Redesigning a small helical binder against a mechanosensitive channel protein

The target is a mechanosensitive ion channel family protein from Paraburkholderia, and the stretch used here may be only one domain of it. Channels of this family open in response to tension in the cell membrane.

Target sequence: MINYSSGGTQRIEVEVELAERKDVDAAIGELKKLIADDPRVLSGATLAPVVTVAGYPDDGGATLRIAAWVRTPDVPLAGGDLQAHAQAALEQAGCPVAA

The site on the target is mostly helical. One helix contributes L34 and D37, the loop after it D38, P39 and R40, and a longer stretch runs from P73 to Q92. Greasy residues (L34, L77, A84, A88, A89) alternate with acidic ones (D37, D38, D74, D81), while H85 and Q92 offer polar groups. A binder therefore meets apolar patches edged mainly with negative charge.

The binder is a 78-residue minibinder, and this is its starting sequence.

Starting binder: ESWLERFARRRKAAARELSAEDAEHNLRRLPRIFRFWLKLARRSPRLRRLAFEEFEEIRRALRERARIERARRAAASQ

Folding the sequences together gives this model.
Amino acid sequence: MINYSSGGTQRIEVEVELAERKDVDAAIGELKKLIADDPRVLSGATLAPVVTVAGYPDDGGATLRIAAWVRTPDVPLAGGDLQAHAQAALEQAGCPVAA
Amino acid sequence: ESWLERFARRRKAAARELSAEDAEHNLRRLPRIFRFWLKLARRSPRLRRLAFEEFEEIRRALRERARIERARRAAASQ
């Protein structure tokens, strides 16, 4: 088994469901700010985190995707933490999150 | 169960499944991650209380995992 993360980094992805489609632009801005401050999220020219719209489900909301690079030992906790941090940030910013 | 309670439960479960090496790494990172949480949750007394409780629980779980590895290494070096 070749471990391409033996150099110390791996990519993680999480998704967050917005309750209201109208909040997408504000939510992306808040998530970019969150990620810029996250101690585990790596940044730089080759490891830049990304926030995108993954879809617009029929319920009138939106699905946002966060892709980020973290150090390999951070992987087990980073994904769940990032999702929870994103939900907290969006709720406090007035961008309600769907269940 | 609120999403906050689900998060706390899942985080503790994940910590208990870490390798000992990963547990030591995450234990070293925990103070900065905790401070980040507190800044994130500064407008929510509920989120801050959860952060304090969760911080103590995750620290305990990580320390236990690290102790297991230390004991395993000591036994293997005999």
């Amino acid at each position: 088994m070749i471990n391409y993360s033996s150099g110390g980094t791996q990519r993680i992805e999480v998704e967050v469901e917005l309750a209201e489609r109208k909040d997408v632009d504000a939510a992306i801005g808040e998530l970019k700010k969150l990620i810029a401050d996250d101690p585990r999220v790596l940044s730089g020219a080759t490891l830049a985190p990304v926030v995108t719209v993954a879809g617009y489900p029929d319920d009138g909301g939106a699905t946002l995707r966060i892709a980020a690079w973290v150090r390999t030992p951070d992987v087990p906790l980073a994904g769940g933490d990032l999702q929870a941090h994103a939900q907290a940030a969006l709720e406090q910013a007035g961008c309600p999150v769907a269940a | 169960e609120s999403w906050l309670e689900r998060f706390a439960r899942r985080r503790k479960a994940a910590a208990r499944e870490l390798s000992a090496e990963d547990a030591e790494h995450n234990l070293r990172r925990l103070p900065r991650i905790f401070r980040f949480w507190l800044k994130l949750a500064r407008r929510s007394p509920r989120l801050r209380r959860l952060a304090f409780e969760e911080f103590e629980e995750i620290r305990r779980a990580l320390r236990e995992r690290a102790r297991i590895e230390r004991a395993r290494r000591a036994a293997a070096s005999q």

Its first two helices do the work. In helix 1, W3, F7 and R11 face the target's G80 to E91 stretch. In helix 2, H25 and R29 reach D74, F36 sits among L34, D37, D38, P39 and H85, and L40 covers L34, H85 and A89. R43, in the loop that follows, holds the backbone of Q92. Every structure and every outcome described here is computed; nothing has been measured at the bench.

Trial 1. The mutations are R11W, L18M and R29T, and the variant comes out behind the parent sequence in the prediction, so the parent sequence stays. In the parent, R11 forms a salt bridge with the target's D81 but sits near the like-charged R40; W11 instead lies against L77 and hydrogen-bonds to D81. R29 had paired with D74 and bonded to the backbone of P39, and T29 keeps neither contact. M18 loses L18's touch on P76. Giving up two charge pairs with acidic residues may be part of the cost.

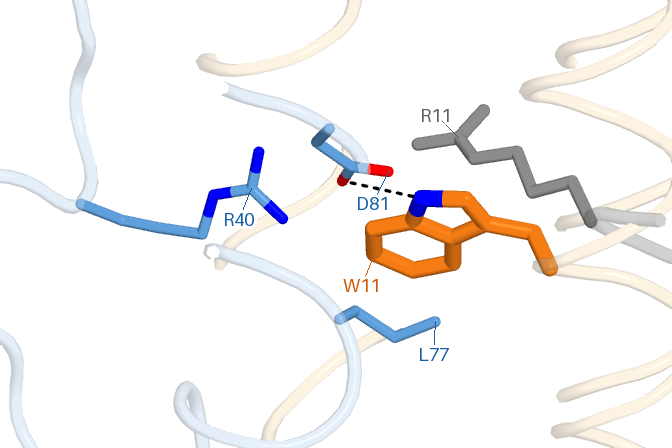
Close-up of R11W, the old binder laid onto the new pose, with the old side chain in gray, the new one in orange and the target's R40, L77 and D81 in blue. Each close-up shows one of several predicted models, with close polar atoms joined by dashes; the description keeps to bonds found in a majority of the models.

Trial 2. A15P, L18V and F36E go in together. In the prediction this comes out far behind, and the parent sequence is kept. A15 sits at the edge of L77, L18 rests on P76, and F36 fills the pocket formed by L34, D37, D38, P39 and H85. The variant gives no pose reliable enough to read new contacts from. Glutamate would put a negative charge beside D37 and D38, and proline tends to break a helix; either could be to blame.

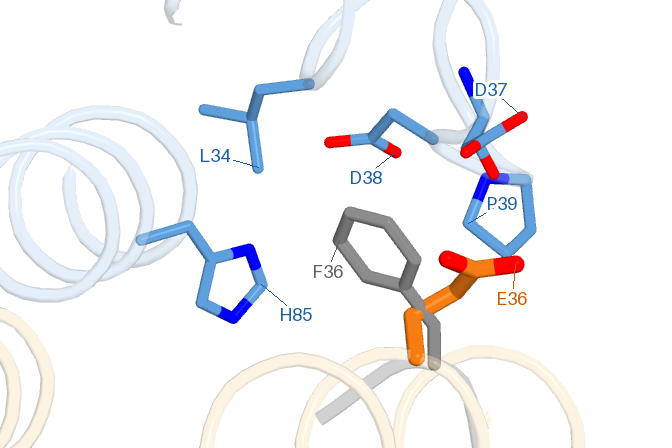
Close-up of F36E, the variant laid onto the earlier design's pose, with the target's L34, D37, D38, P39 and H85.

Trial 3. Here the mutations are F7Q, R29V and L40M. The variant falls far behind in the prediction and is not carried forward. The parent's F7 lies against G80, D81 and A84, R29 pairs with D74, and L40 covers L34, H85 and A89 while its backbone bonds to Q92. The model is unsure how the variant docks, so its contacts cannot be compared. Valine has no charge to offer D74, and glutamine is a polar stand-in for an apolar ring, which may both count against it.

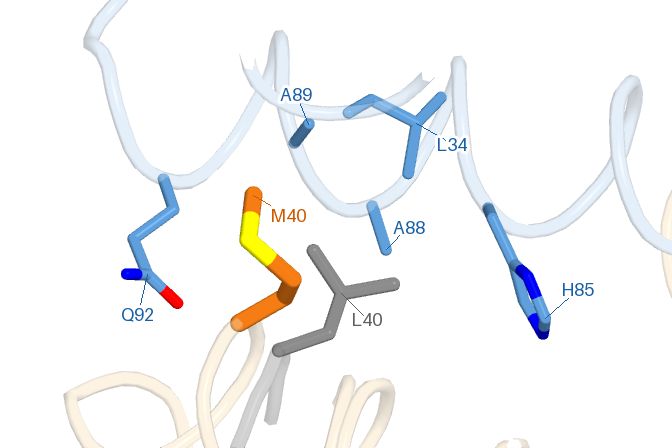
Close-up of L40M, with the target's L34, H85, A88, A89 and Q92.

Trial 4. With R11E, I33V and A41N, the design comes out far behind in the prediction, leaving the parent sequence in place. R11 had its salt bridge to D81, I33 rested on R40, and A41 only grazed Q92. The new pose is too uncertain to interpret. The likeliest problem is R11E, since it swaps an attraction to D81 for a repulsion, though the trial does not separate it from the other two.

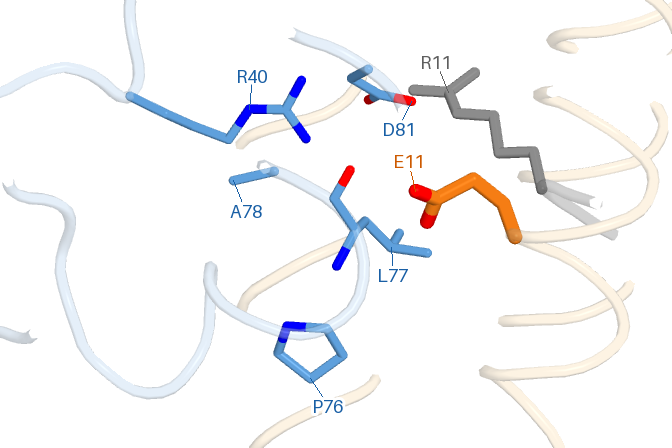
Close-up of R11E, the variant laid onto the earlier design's pose, with the target's R40, P76, L77, A78 and D81.

Trial 5. F7Y, F36L and S44V are tried next, and the result is behind the parent sequence in the prediction, though not by the widest margin seen so far. The parent is retained. Y7 keeps all of F7's contacts and adds a hydrogen bond to D81. L36 still touches D37 and D38 but loses L34, P39 and H85, and V44 drops S44's slight contact with Q92. W3 also loses its hydrogen bond to E91, while R11 gains L77 and R29 gains R40. With gains and losses mixed, the contacts do not single out a cause.

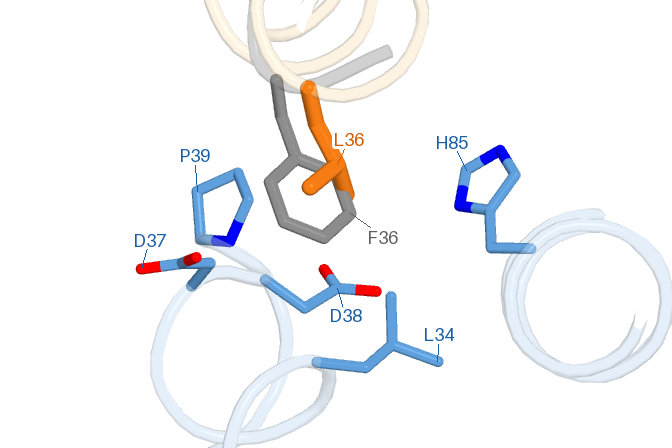
Close-up of F36L, with the target's L34, D37, D38, P39 and H85.

Trial 6. The mutations I33F, A41D and R42Q put the variant far behind in the prediction, and the parent sequence carries on. In the parent, I33 lies along R40, while A41 and R42 make only marginal contact with Q92. No dependable pose emerges for the variant. Two of the changes make the binder more negative on a target surface rich in aspartates, which may hurt, but I33F could matter as much.

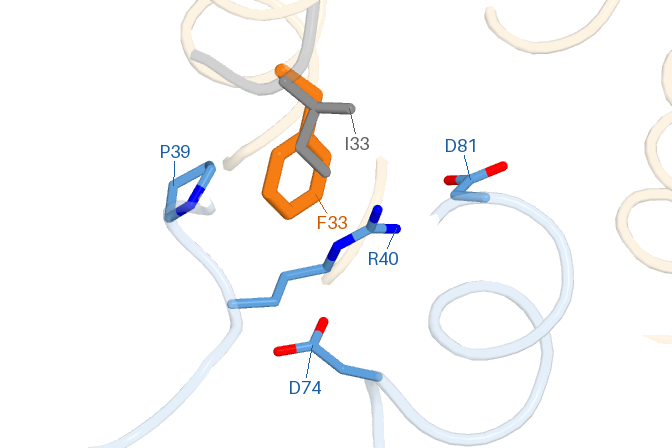
Close-up of I33F, with the target's P39, R40, D74 and D81.

Trial 7. H25I, F36W and S44H together come out behind in the prediction, so the parent sequence remains. W36 keeps every contact F36 had and adds L82, and H44 now rests on Q92. H25, however, had touched P73 and D74 and hydrogen-bonded to D74, whereas I25 keeps only P73. Isoleucine's side chain cannot hydrogen-bond, so the lost link to D74 may outweigh the added surface elsewhere.

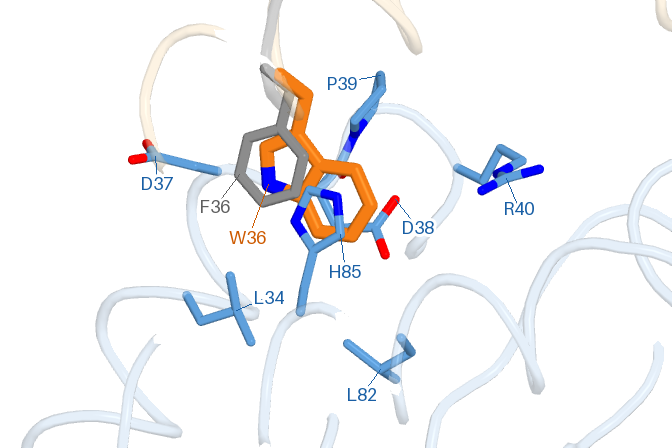
Close-up of F36W, with the target's L34, D37, D38, P39, R40, L82 and H85.

Trial 8. F7S, N26Y and L40Y are introduced, and the prediction places the variant far behind; the parent sequence is unchanged. F7 and L40 are apolar anchors on either side of the interface, the first on G80, D81 and A84 and the second on L34, H85 and A89. N26 bonds to the backbone of P73 and touches L77. The variant's docking is unresolved. Serine is much smaller and more polar than phenylalanine, and tyrosine much bulkier than asparagine, so poor fit is a reasonable guess.

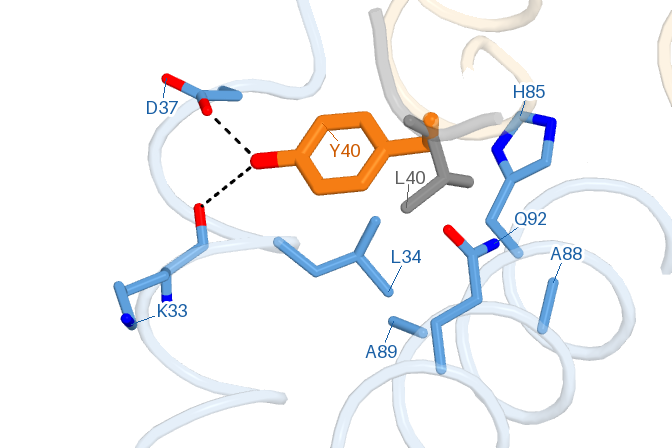
Close-up of L40Y, with the target's K33, L34, D37, H85, A88, A89 and Q92.

Trial 9. R11V, A15Y and I33Y follow. This variant, too, ends far behind in the prediction, and the parent sequence stands. R11V removes the charge that paired with D81, A15Y puts a large ring where a small alanine just met L77, and I33Y replaces the aliphatic chain on R40. The model offers no trustworthy arrangement to inspect. Lost charge and added bulk are both plausible causes, and nothing here divides them.

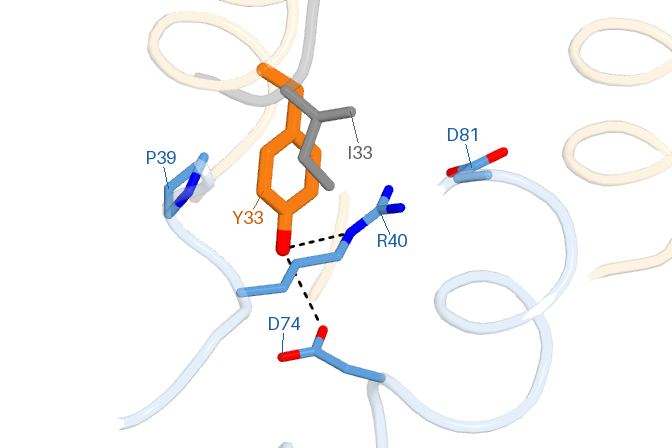
Close-up of I33Y, with the target's P39, R40, D74 and D81.

Trial 10. The mutations are F7M, R29N and R43V, and they come out far behind in the prediction, so the parent sequence is kept. M7 is still apolar, but R29 and R43 both lose their positive charge. R29 had paired with D74 and bonded to the backbone of P39, and R43 had bonded to the backbone of Q92. Where the new side chains settle is unclear. The loss of both arginines is the simplest explanation, though unproven.

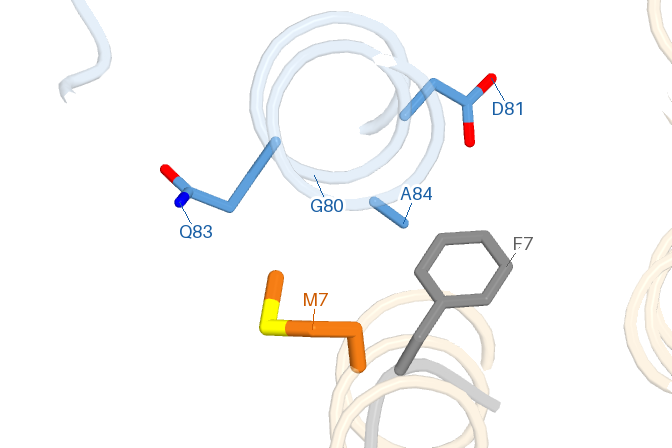
Close-up of F7M, with the target's G80, D81, Q83 and A84.

Trial 11. R29H, F36H and R43H place three histidines at the interface, and the variant drops far behind in the prediction. The parent sequence stays. This time the contacts can be read. H29 makes no lasting contact with the target, H36 keeps D37, D38 and P39 but loses L34 and H85, and H43 has only a marginal hold on Q92. L47 picks up A88. Histidine is shorter than arginine and more polar than phenylalanine, which fits the losses at all three positions.

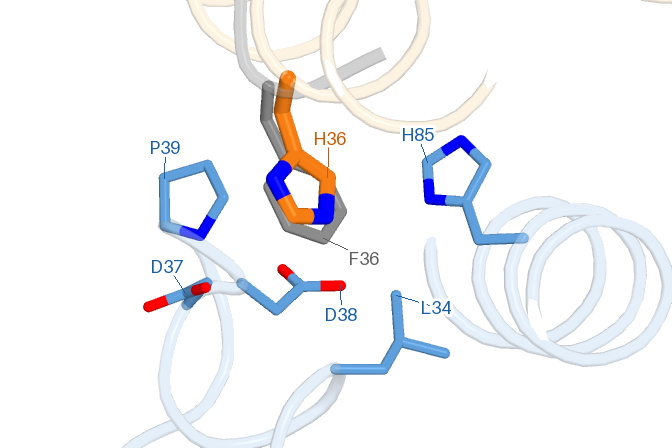
Close-up of F36H, with the target's L34, D37, D38, P39 and H85.

Trial 12. R11I, I33P and F36M are combined, and the outcome is far behind in the prediction; the parent sequence goes on. R11 loses its charge opposite D81, and F36 gives up its ring for a flexible chain. The pose cannot be relied on. I33P may be the most damaging of the three, because proline fits poorly inside a helix and residue 33 lies in helix 2, which carries much of the interface.

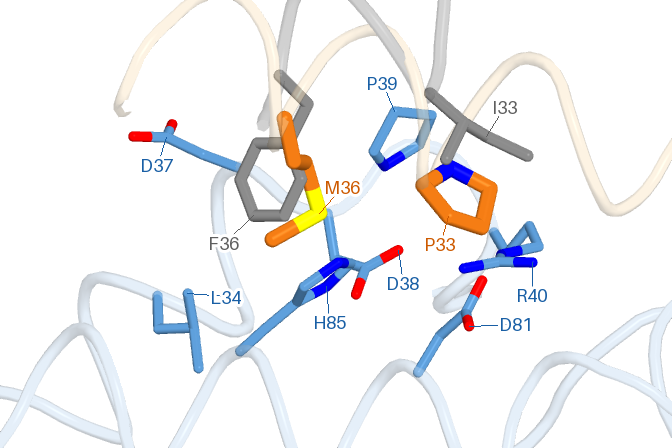
Close-up of F36M and I33P, the variant laid onto the earlier design's pose, with the target's L34, D37, D38, P39, R40, D81 and H85.

Trial 13. F36Y, L40A and R43A leave the variant far behind in the prediction, and the parent sequence is not replaced. Y36 keeps an aromatic ring in the L34 and H85 pocket. L40A, by contrast, trims the chain that covered L34, H85 and A89, and R43A removes the one that reached Q92. The model does not commit to a pose. Two side chains cut down to alanine would leave less to hold the target, which may explain the drop.

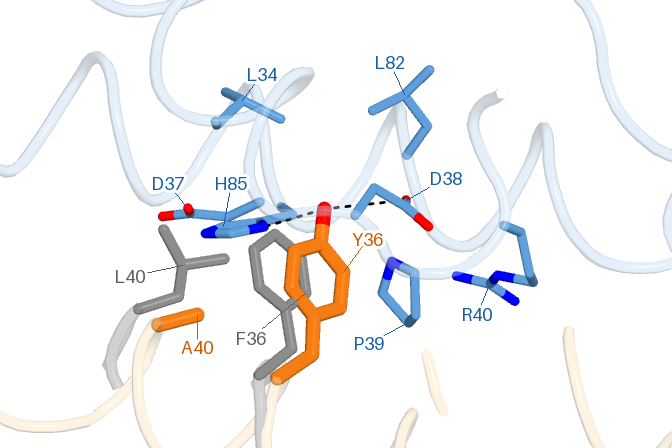
Close-up of F36Y and L40A, with the target's L34, D37, D38, P39, R40, L82 and H85.

Trial 14. Next come R11K, A14L and R43E, and this variant is again far behind in the prediction. The parent sequence is retained. K11 preserves the positive charge near D81, so that mutation looks mild. A14L enlarges a residue that only skims P76 and L77, and R43E reverses the charge beside Q92. The variant has no well-defined pose. Crowding at 14 or the reversal at 43 could be responsible, and the trial cannot say which.

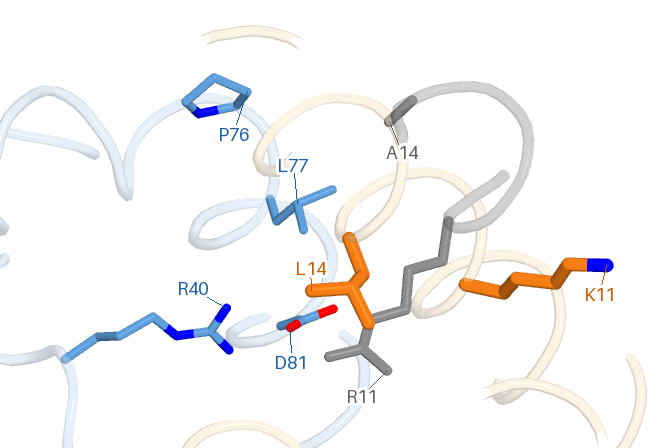
Close-up of R11K and A14L, the variant laid onto the earlier design's pose, with the target's R40, P76, L77 and D81.

Trial 15. F36L, R43K and R73E are made together, and the variant comes out ahead in the prediction, becoming the new parent sequence. L36 holds L34, D37 and D38 but gives up P39 and H85. K43 only lightly touches Q92, without R43's hydrogen bond, and residue 73 meets no target residue before or after. Elsewhere R29 gains R40, I33 gains P39 and W37 gains A84, while W3 loses its bond to E91. The replacements at 36 and 43 keep apolar character and positive charge, which may be why they are tolerated; the contacts do not show which mutation helps.

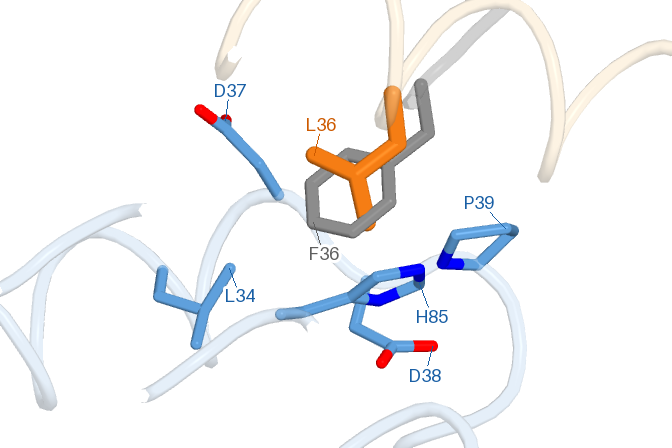
Close-up of F36L, with the target's L34, D37, D38, P39 and H85.

Trial 16. On this new parent, R11W, R35P and F55Y come out behind in the prediction, so trial 15's sequence stays. W11 trades the salt bridge for a hydrogen bond to D81 and contact with L77, and R10 gains G80. W3 loses A84 and Q87, and W37 loses A84. Residues 35 and 55 touch nothing on the target in either version. A proline within helix 2 may still disturb the residues around it that do.

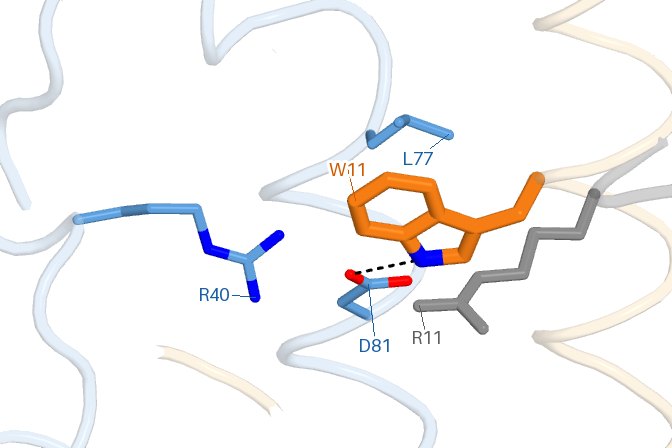
Close-up of R11W, the old binder laid onto the new pose, with the target's R40, L77 and D81.

Trial 17. E1M, R11W and R29T are tested, and the variant lands far behind in the prediction; the parent sequence holds. W11 again meets L77 and hydrogen-bonds to D81, and R10 gains both G80 and a salt bridge with D81. T29 keeps R40, losing the salt bridge to D74 but also the nearness to the target's like-charged R71. F7 gains H85, W3 loses A84 and Q87, and N26 loses its bond to the backbone of P73. Residue 1 has no contact either way. The contacts do not account for so large a drop.

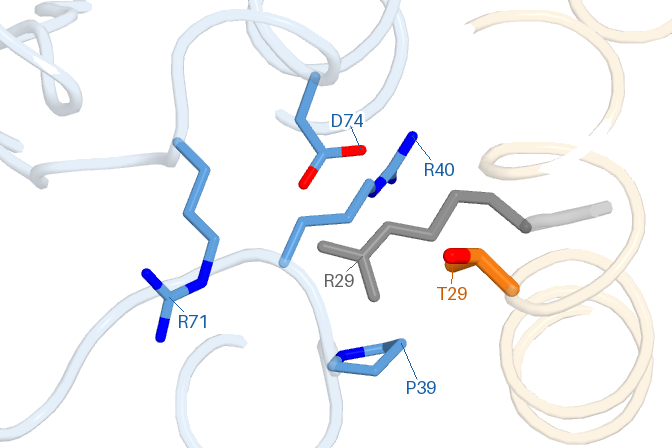
Close-up of R29T, with the target's P39, R40, R71 and D74.

Trial 18. F7V joins R11W and R29T, and the variant comes out ahead in the prediction, replacing the parent sequence. V7 keeps D81 but gives up G80 and A84. W11, R10 and T29 make the same contacts as in trial 17, while W3 loses A84 and Q87 but gains H85, and L18 lets go of P76. The two trials differ only in carrying F7V or E1M, so the shared pair is not enough by itself. Valine's smaller size may suit the neighbouring tryptophan, though harm from E1M in trial 17 is not excluded.

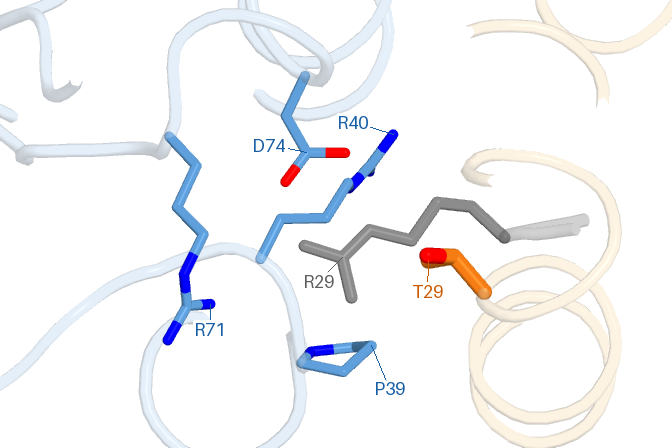
Close-up of R29T, with the target's P39, R40, R71 and D74.

Trial 18 gives the best design of the run, predicted to be far ahead of the starting one, with a confidently modelled interface. It carries F7V, R11W, R29T, F36L, R43K and R73E.

Final binder: ESWLERVARRWKAAARELSAEDAEHNLRTLPRIFRLWLKLARKSPRLRRLAFEEFEEIRRALRERARIERAREAAASQ

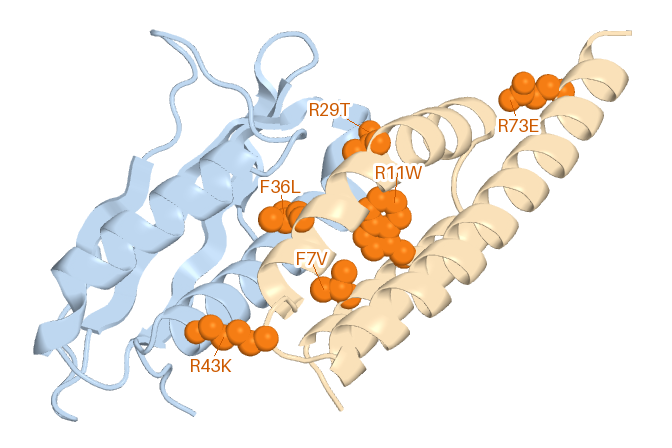
The whole final complex, target in pale blue and binder in pale orange, with the side chains that differ from the start as orange spheres.

What this target wants, as far as the predictions show, is an apolar core with positive or hydrogen-bonding groups around it. On helix 1, W3 rests on H85 and A88, and W11 covers L77 while bonding to D81. W11 trails in three trials beside F7 and leads only beside V7, so the two positions are best chosen together. R10 then supplies the positive charge for D81. Glutamate at 11 is a poor prospect opposite that aspartate.

On helix 2, H25 is worth keeping for its bond to D74. Position 36 favors an apolar side chain against L34: leucine sits in the best design, yet it also appears in a trial that falls behind, so its partners matter. Glutamate and histidine there both accompany large drops. L40 is best left alone, since methionine, tyrosine and alanine all coincide with large drops, as does every replacement of I33, though never in isolation. Threonine at 29 succeeds only in the final combination. At 43, lysine is the one replacement that comes out ahead; valine, histidine, alanine and glutamate do not, which favors a full positive charge. Prolines within the helices are best avoided, as all three trials containing one fall behind.